Side-chain edits at a nanobody interface with S-ribosylhomocysteine lyase

A helical protein surface that mixes hydrophobic side chains with charged ones poses a chemical problem: a binder must cover the former without stranding the latter away from water or a partner. Here the target was S-ribosylhomocysteine lyase from Pseudomonadota, and the binder was a 120-residue nanobody. All structures and outcomes below were computational predictions, untested by experiment.

Target sequence: MTKTANDLSSLGWELDSMGELDHRLVKAPYIRLSSEKRGAQGDCVYVFDLRITQPNTSYMSTIQIHSLEHLFLAGFREHLPDSFISVAPMGCQTGFYLILLNEARARVVQKIYKKILTQILSMSEIPYANDKDCGQFTHHNIKEAQKIAKMLLHFESEWLGVFGVAA

Starting nanobody: DVQLVESGGGLVQPGGSLRLSCAASGDIFRRSLMGWYRQAPGKQRELVATITKSGTTDYADSVKGRFTISRDNAKNTVYLQMNSLRPEDTAVYYCNAKLFLGVNDSLHYWGQGTLVTVSS

Predicted structure:
């Protein structure tokens, strides 16, 4: 923990969930605030883990993660336009890093994540799936993304619990 | 031992309404994504509606606005309210409980089905 526990808790995140993580102690799916960097002028960049699959147990296929990447890019740009910087797949294919400017509240991130996932259930196409906007524009599947979104929404009440004795 | 028992099927005229119920045994109900599927003669079974344990719903396009799924976790029961019924809704309706084991792995439990016929 690089900051006081009061700062993390006042933002709504689980105690001791920031910073270096022992992946053997977590229960997916979860959201956590993983790091922050404050600039000299007072702006702060926040990085969040959007963990989807259980580390060292399972991972998403390249089609699944690519499809969700497009959907998350479009969704976070739409719903957090003043804060959104980027969303990027984790190299281990178990989740995403979300990067926001000046927004670190768990309730806000949770609410927007729920809104995006709910919208995915009713979509028929992947955004930006063309050769101008994407490097592999045929490498996606909306049904695979919807399968994952439905699973994530099913576990909504558990997202802010990072450390798990599995229930 | 998981059992799903559907009820409420029957014969109804076009434009009519019908309410299906599915009672589940055991504690699997509260952990499961609950759903209704249907199968018309000569067709593949298709998803009609699902509801997460927290109440988030999803519907097939063909039934949106006419059908409502709900669940009563205290009674371990899921419902499908079907309004403005059409002959095309004629099918055997199956209750389903889906238990997530992971992103690509799940268990499905099925009821025996209840027949809905929409005909004058």
């Amino acid at each position: 923990m690089t900051k006081t526990a009061n700062d993390l808790s006042s933002l709504g995140w689980e105690l001791d969930s920031m910073g270096e993580l022992d992946h053997r102690l977590v229960k997916a799916p979860y959201i956590r605030l993983s790091s922050e960097k404050r600039g000299a002028q007072g702006d702060c960049v926040y990085v969040f883990d959007l963990r989807i699959t259980q580390p060292n147990t399972s991972y998403m296929s390249t089609i699944q993660i690519h499809s969700l990447e497009h959907l998350f890019l479009a969704g976070f740009r739409e719903h957090l336009p003043d804060s959104f910087i980027s969303v990027a797949p984790m190299g281990c294919q178990t989740g995403f890093y979300l990067i926001l400017l000046n927004e670190a509240r768990a309730r806000v991130v949770q609410k927007i994540y729920k809104k995006i996932l709910t919208q995915i259930l009713s979509m028929s196409e992947i955004p930006y799936a063309n050769d101008k906007d994407c490097g592999q524009f045929t490498h996606h599947n909306i049904k695979e993304a919807q399968k994952i979104a439905k699973m994530l929404l099913h576990f909504e009440s558990e997202w802010l619990g990072v450390f798990g004795v599995a229930a | 031992d998981v059992q799903l028992v559907e009820s409420g099927g029957g014969l109804v005229q076009p434009g009519g309404s019908l309410r299906l119920s599915c009672a589940a045994s055991g504690d699997i109900f509260r952990r499961s994504l609950m759903g209704w599927y249907r199968q018309a003669p000569g067709k593949q079974r298709e998803l009609v509606a699902t509801i997460t344990k927290s109440g988030t719903t999803d519907y097939a396009d063909s039934v949106k606005g006419r059908f409502t799924i709900s669940r009563d976790n205290a009674k371990n029961t899921v419902y499908l309210q079907m309004n403005s019924l059409r002959p095309e809704d004629t099918a055997v309706y199956y209750c389903n409980a889906k238990l997530f084991l992971g992103v690509n792995d799940s268990l499905h439990y099925w009821g025996q089905g209840t027949l809905v016929t929409v005909s004058s």

Numbering ran sequentially along each chain, without an antibody numbering scheme. Every edit was made in the nanobody, and each variant was built on and compared with the incumbent, the best design up to that point.

The first edit, Leu33Val, shortened a CDR1 residue that rested against target Lys150. With this edit, the modelled complex seemed much more loosely bound. No reliable binding geometry emerged, perhaps because the shorter, β-branched valine could not reach the lysine's aliphatic stem.

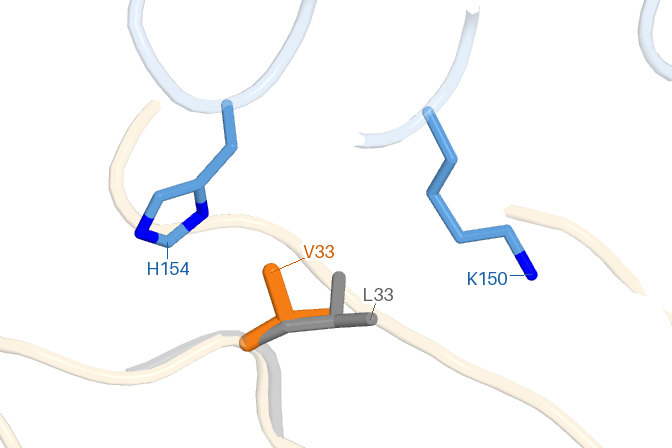
Leu33Val overlaid on the earlier pose near target Lys150 and His154, with the old side chain gray, the new one orange and target residues blue. Only one of the repeated predictions is pictured each time, with dashes for its possible hydrogen bonds; some don't hold up in repeat predictions, and the text doesn't count them.

Phe100Ile+Asn104Gln altered CDR3, where the phenylalanine lay against target Met151, His154 and Phe155 and the asparagine hydrogen-bonded to target Gln64 and Lys147. For this binder, predicted association was strongly disfavored relative to the incumbent. Its placement was uncertain, and either the missing ring or the longer amide could have been responsible.

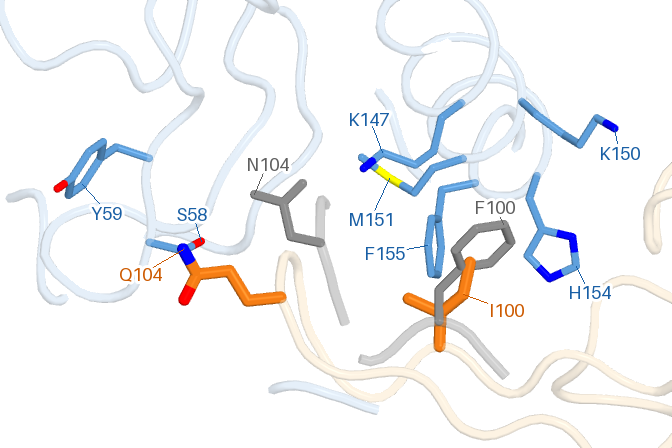
Phe100Ile+Asn104Gln overlaid on the earlier pose near target Lys147, Met151, His154 and Phe155.

In CDR2, Ser54Tyr+Asp58Val replaced a serine hydrogen-bonded to target Glu156 and an aspartate that touched target Leu121 and formed a salt bridge with target Lys150. The model suggested that the pair greatly loosened binding. It found no dependable pose, and the effects of losing the small hydroxyl side chain and the charge could not be separated.

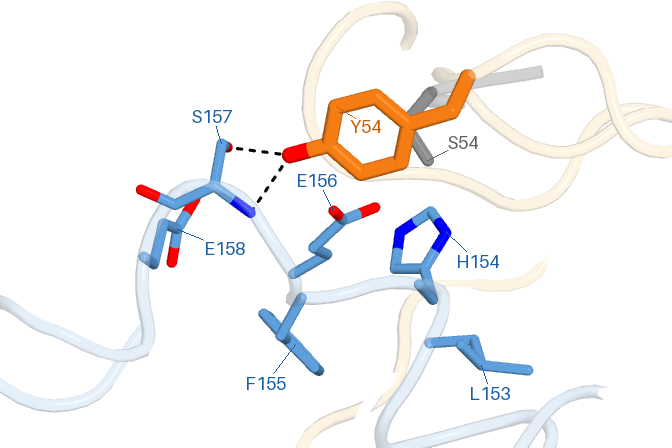
Ser54Tyr beside target His154, Glu156 and Glu158.

Thr56Asp introduced a charge at a CDR2 position that only grazed target Lys114, Leu153 and Glu156. The substitution sharply reduced predicted affinity. No settled pose resulted; repulsion from Glu156 may have outweighed any attraction to Lys114.

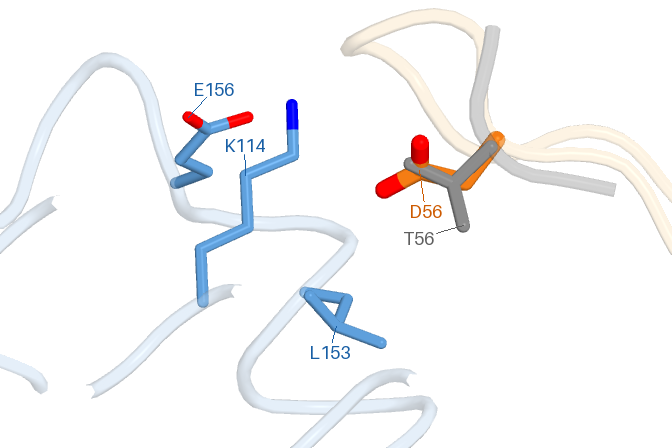
Thr56Asp beside target Lys114, Leu153 and Glu156.

Ser32Pro+Thr52Gly changed a CDR1 serine in marginal contact with target His154 and a CDR2 threonine seated against target Leu153 and His154. In silico, affinity declined steeply relative to the incumbent. The binder could not be placed reliably. Proline restricts the backbone, while glycine frees it and removes a side chain, so either might have disturbed these loops.

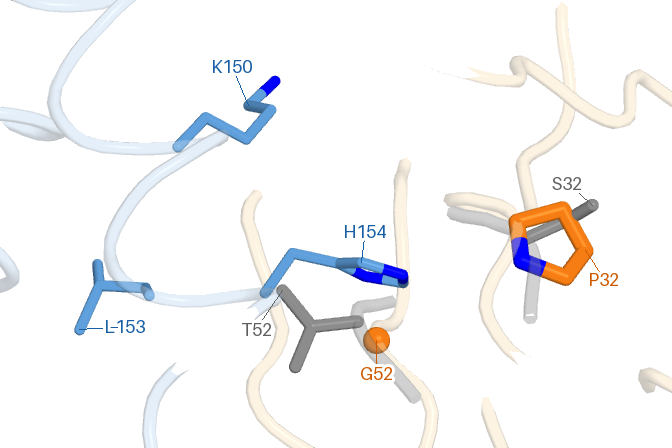
Ser32Pro+Thr52Gly overlaid on the earlier pose near target Leu153 and His154.

Asp58Ala, on its own, removed the carboxylate that lay by target Leu121 and paired with target Lys150. The predicted complex seemed far more loosely bound, and its geometry was undetermined. The aspartate therefore appeared to matter in this design, possibly through its charge.

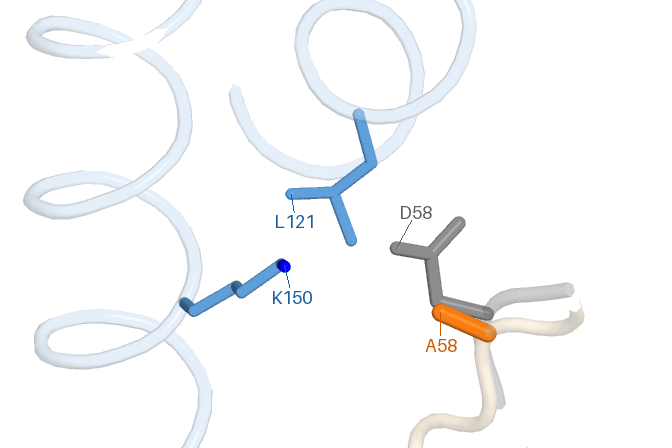
Asp58Ala beside target Leu121 and Lys150.

Asp58Tyr+Val103Ala put a ring in place of the same aspartate and trimmed a CDR3 valine that contacted target Thr53 and Ile148. Computed association was heavily disfavored relative to the incumbent, with no credible pose. Losing the aspartate might have sufficed, so the cost of the smaller residue at 103 remained unknown.

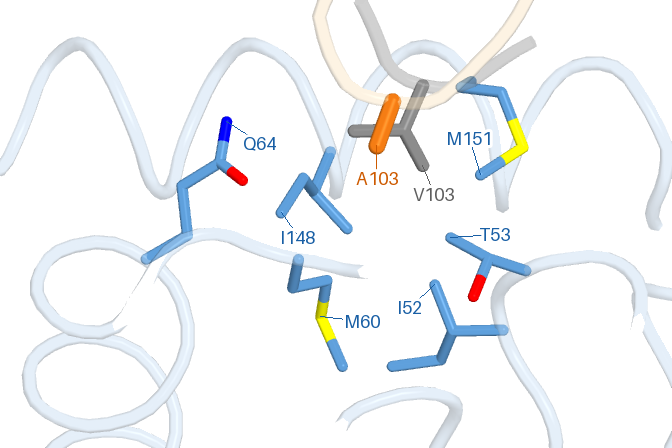
Val103Ala beside target Thr53, Met60 and Ile148.

Asn104Ser shortened the residue that hydrogen-bonded to target Gln64 and Lys147. Modelling suggested that this markedly loosened binding. No trustworthy arrangement was found; a short hydroxyl side chain probably could not reproduce the reach and bonding pattern of the amide.

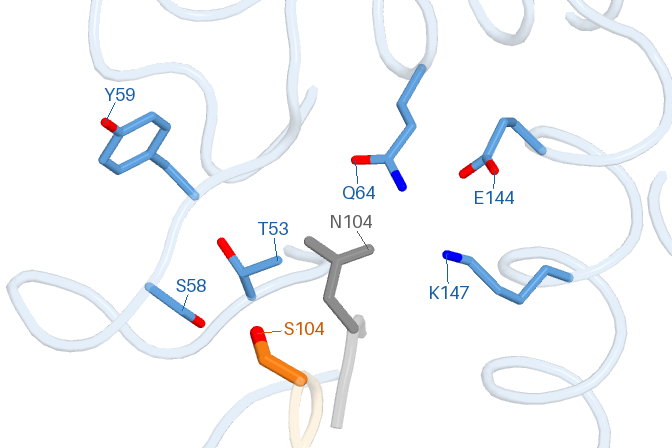
Asn104Ser overlaid on the earlier pose near target Gln64 and Lys147.

Thr50Ile+Val103Ile replaced a CDR2 threonine hydrogen-bonded to target Lys150 and lengthened the valine next to target Thr53 and Ile148. The pair enhanced predicted affinity, and this variant became the incumbent. Ile50 lay against Lys150, while Ile103 kept the valine's partners and also reached target Met60. Added hydrophobic contact was a plausible cause, although neither edit could be credited alone. Binder Leu33 and Asp58 both lost contact with Lys150, so the aspartate's salt bridge was not indispensable.

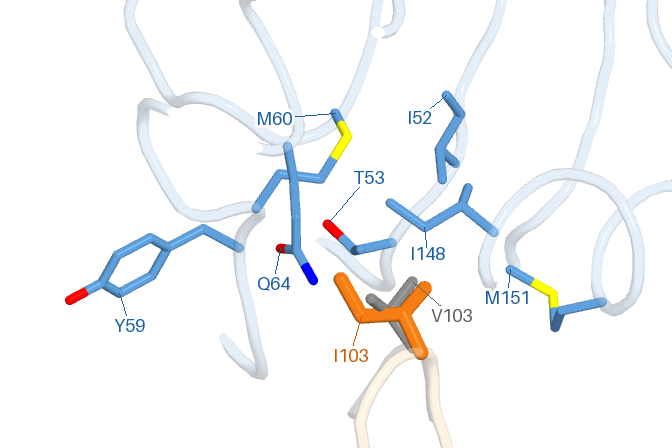
Val103Ile beside target Thr53, Met60 and Ile148.

Leu33Phe+Phe100Met changed the leucine, which now rested on target His154, and the ring adjoining target Met151, His154 and Phe155. In silico, affinity fell far below that of the incumbent. The pose was unresolved, which could have reflected crowding at 33, loss of a flat aromatic face at 100, or both.

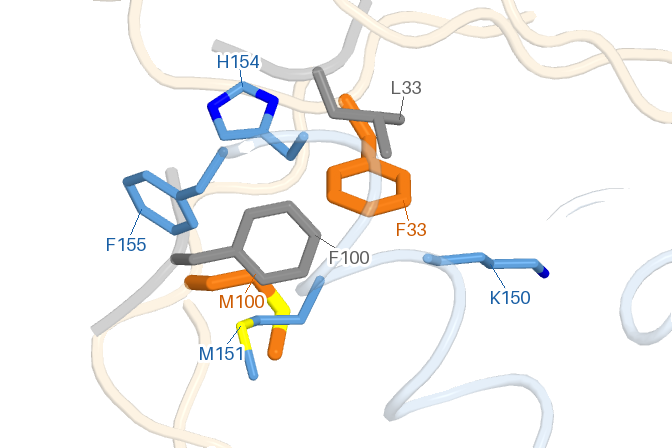
Leu33Phe+Phe100Met beside target Lys150, Met151, His154 and Phe155.

Ile50Trp placed a much larger side chain where isoleucine touched target Lys150. With this edit, the modelled complex seemed more tightly bound, and it was carried forward. The indole spanned Lys150 and target Leu121, probably covering more nonpolar surface. Binder Leu33 and Phe100 also closed against Lys150, while binder Lys98 now sat near that like charge.

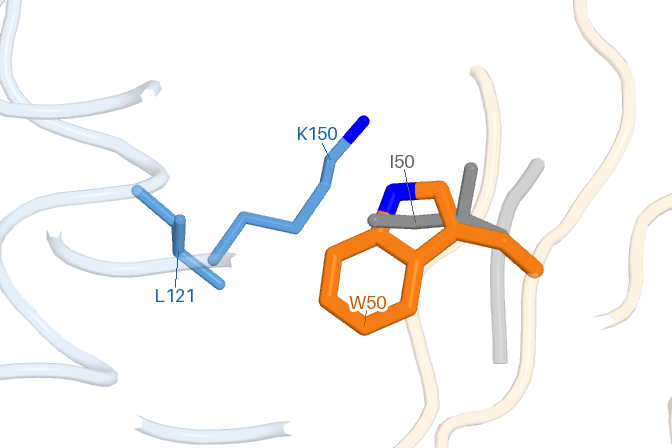
Ile50Trp beside target Leu121 and Lys150.

Asn104His exchanged the amide bonded to target Gln64 and Lys147 for an imidazole. Predicted association was strongly disfavored relative to the Trp50 incumbent. The histidine instead hydrogen-bonded to the backbone of target Tyr59, apparently a poor substitute. As with serine, polarity alone did not seem to be enough.

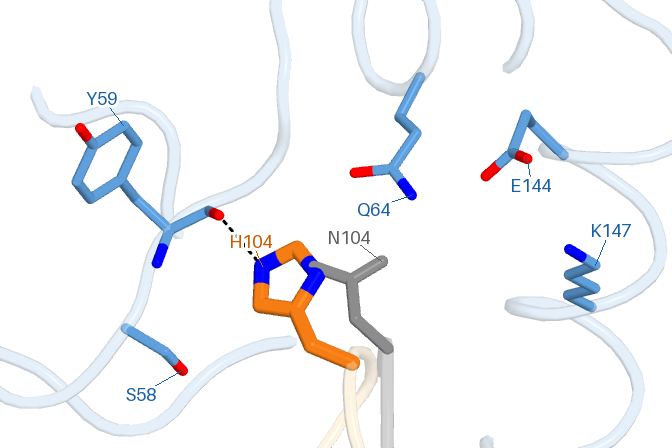
Asn104His beside target Tyr59, Gln64 and Lys147.

Leu33Ile+Asp58Asn altered the leucine lying against target Lys150 and His154 and the aspartate, by then only brushing target Leu121. The model suggested much looser binding. Asn58 settled against Leu121, but Ile33 kept only a glancing contact with His154. Binder Lys53 lost its backbone hydrogen bond to His154, and both it and binder Phe100 left target Phe155. A poorly fitting β-branch at 33 would have echoed the valine result, though the edit at 58 may have contributed.

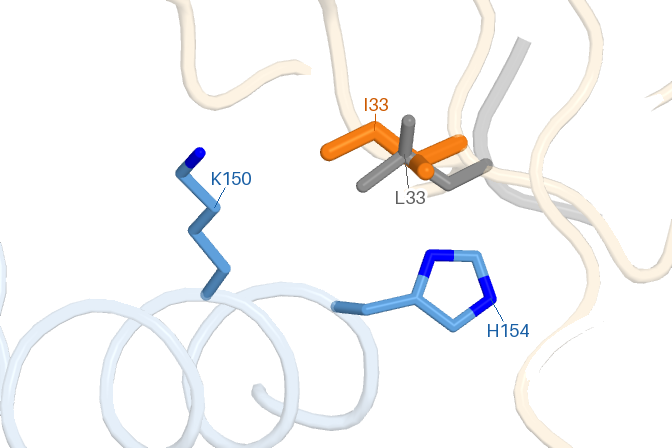
Leu33Ile beside target Lys150 and His154.

Lys53Pro+Asp58Ser changed that aspartate together with a CDR2 lysine that touched target His154 and Phe155, made a backbone hydrogen bond with His154 and paired with target Glu158. These substitutions greatly reduced predicted affinity. Pro53 retained only its packing against His154, and Ser58 had no consistent partner. Farther away, binder Ile103 lost target Met60 and binder Asn104 lost target Gln64. Proline lacks both a charge and a backbone NH, a plausible explanation, but it was not tested alone.

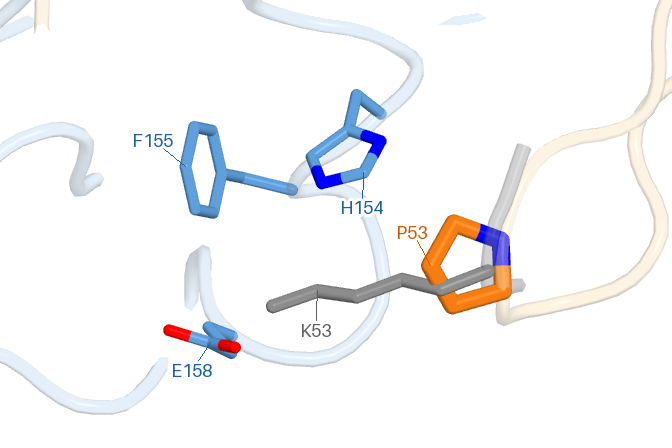
Lys53Pro beside target His154, Phe155 and Glu158.

Leu33Asp+Phe100Tyr put a carboxylate where leucine met target Lys150 and His154, and added a hydroxyl to the ring contacting target Lys150, Met151, His154 and Phe155. Computed affinity dropped far below the incumbent's, and no pose was well defined. Placing a charge in a nonpolar contact was the more drastic change, although this pair could not assign the cause.

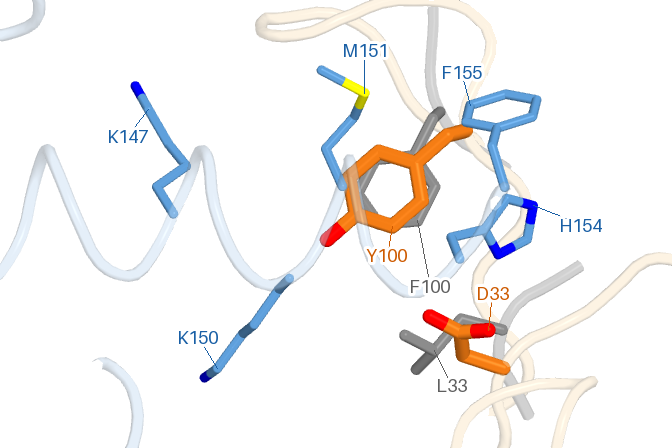
Leu33Asp+Phe100Tyr beside target Lys150, Met151, His154 and Phe155.

Thr52Ile enlarged the threonine seated against target Leu153 and His154 and removed its hydroxyl. The predicted complex seemed much more loosely bound. With no reliable pose, the contacts gave no explanation, though the space may have been too tight for isoleucine.

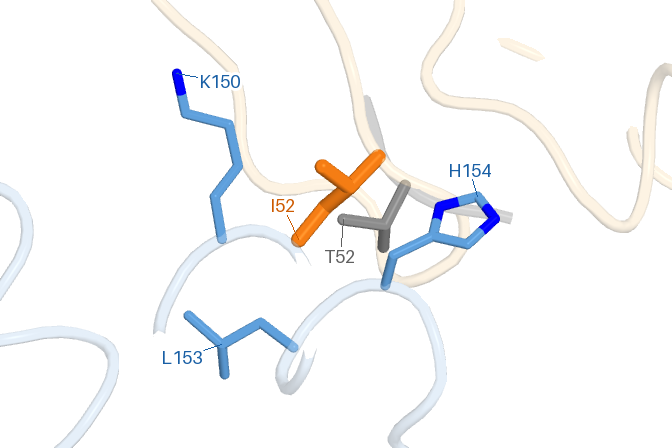
Thr52Ile beside target Leu153 and His154.

Lys98Glu+Phe100Tyr reversed the CDR3 charge close to target Lys150 and again hydroxylated the ring touching target Lys150, Met151, His154 and Phe155. Predicted association was favored over the incumbent, which this variant replaced. Glu98 formed a salt bridge with Lys150, and Tyr100 kept the ring's other partners while leaving that lysine. Turning repulsion into attraction was the likeliest reason, although the edits were not separated. Tyrosine was tolerated here, which pointed toward Asp33 as the earlier liability.

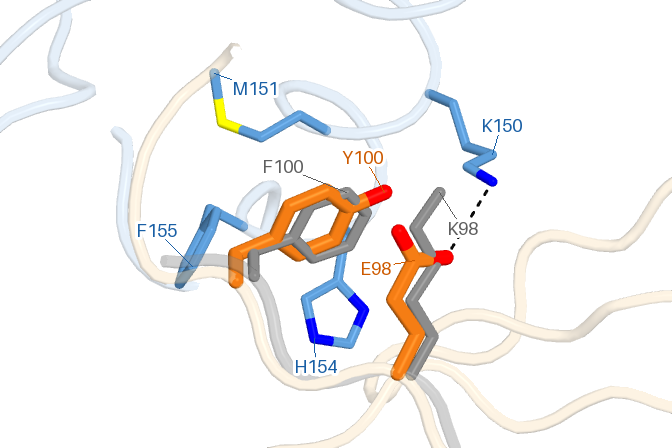
Lys98Glu+Phe100Tyr beside target Lys150, Met151, His154 and Phe155.

Tyr100His+Asn104Val shrank the ring against target Met151, His154 and Phe155 and removed the amide bonded to target Gln64 and Lys147. Modelling suggested that binding loosened substantially. His100 no longer reached His154, Val104 merely rested on target Ser58, and binder Ile103 shifted from target Met60 to target Ile52. The lost hydrogen bonds fitted the other results at 104, but the smaller ring may have shared the cost.

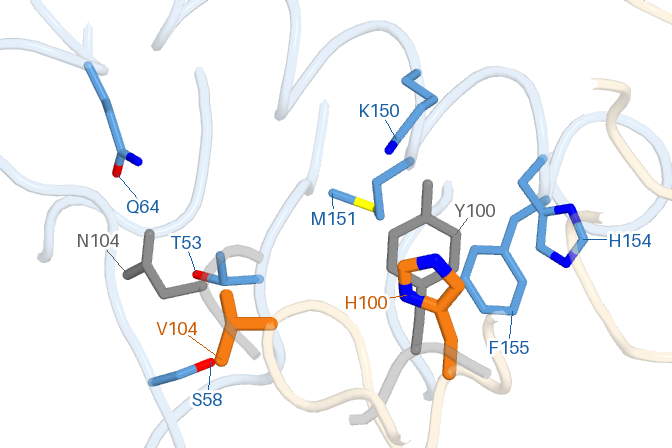
Tyr100His+Asn104Val beside target Ser58, Gln64, Met151, His154 and Phe155.

The best design overall thus carried Thr50Trp+Lys98Glu+Phe100Tyr+Val103Ile. It was predicted to bind far better than the starting nanobody, and its interface was modelled with confidence.

Final nanobody: DVQLVESGGGLVQPGGSLRLSCAASGDIFRRSLMGWYRQAPGKQRELVAWITKSGTTDYADSVKGRFTISRDNAKNTVYLQMNSLRPEDTAVYYCNAELYLGINDSLHYWGQGTLVTVSS

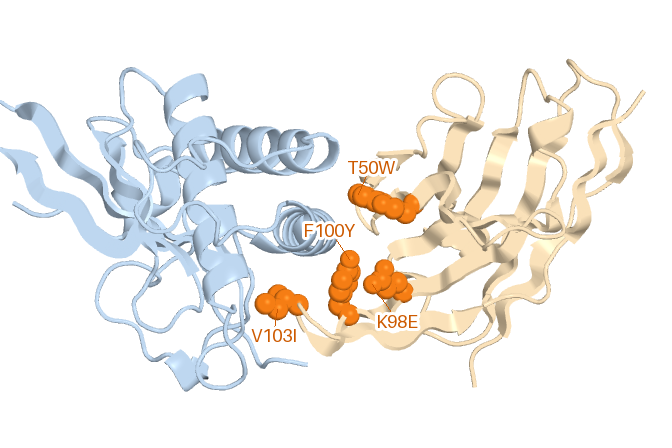
The whole final complex, with the target pale blue, the binder pale orange and side chains that differ from the start as orange spheres.

Taken together, the predictions favored a binder that surrounded target Lys150 with nonpolar side chains and a countercharge: leucine at 33, a tryptophan at 50 that also reached target Leu121, and glutamate at 98. They favored phenylalanine or tyrosine at 100 against target Met151, His154 and Phe155, and isoleucine at 103 among target Thr53, Met60, Ile148 and Met151. The preferences at 98, 100 and 103 rested on paired edits.

The favored design also kept Asn104 for target Gln64 and Lys147, Thr52 against target Leu153 and His154, Lys53 for target Glu158, Ser54 for target Glu156, and backbone hydrogen bonds from Arg31 and Lys53 to target His154. The predictions argued against replacing Leu33 or Asn104, changing the size of Thr52, placing an acid at 56, or introducing proline at 32 or 53, although several of these were tried only in pairs. Every variant lacking Asp58 also fared much worse, even after its salt bridge had gone, so keeping it was favored for reasons the contacts did not fully reveal.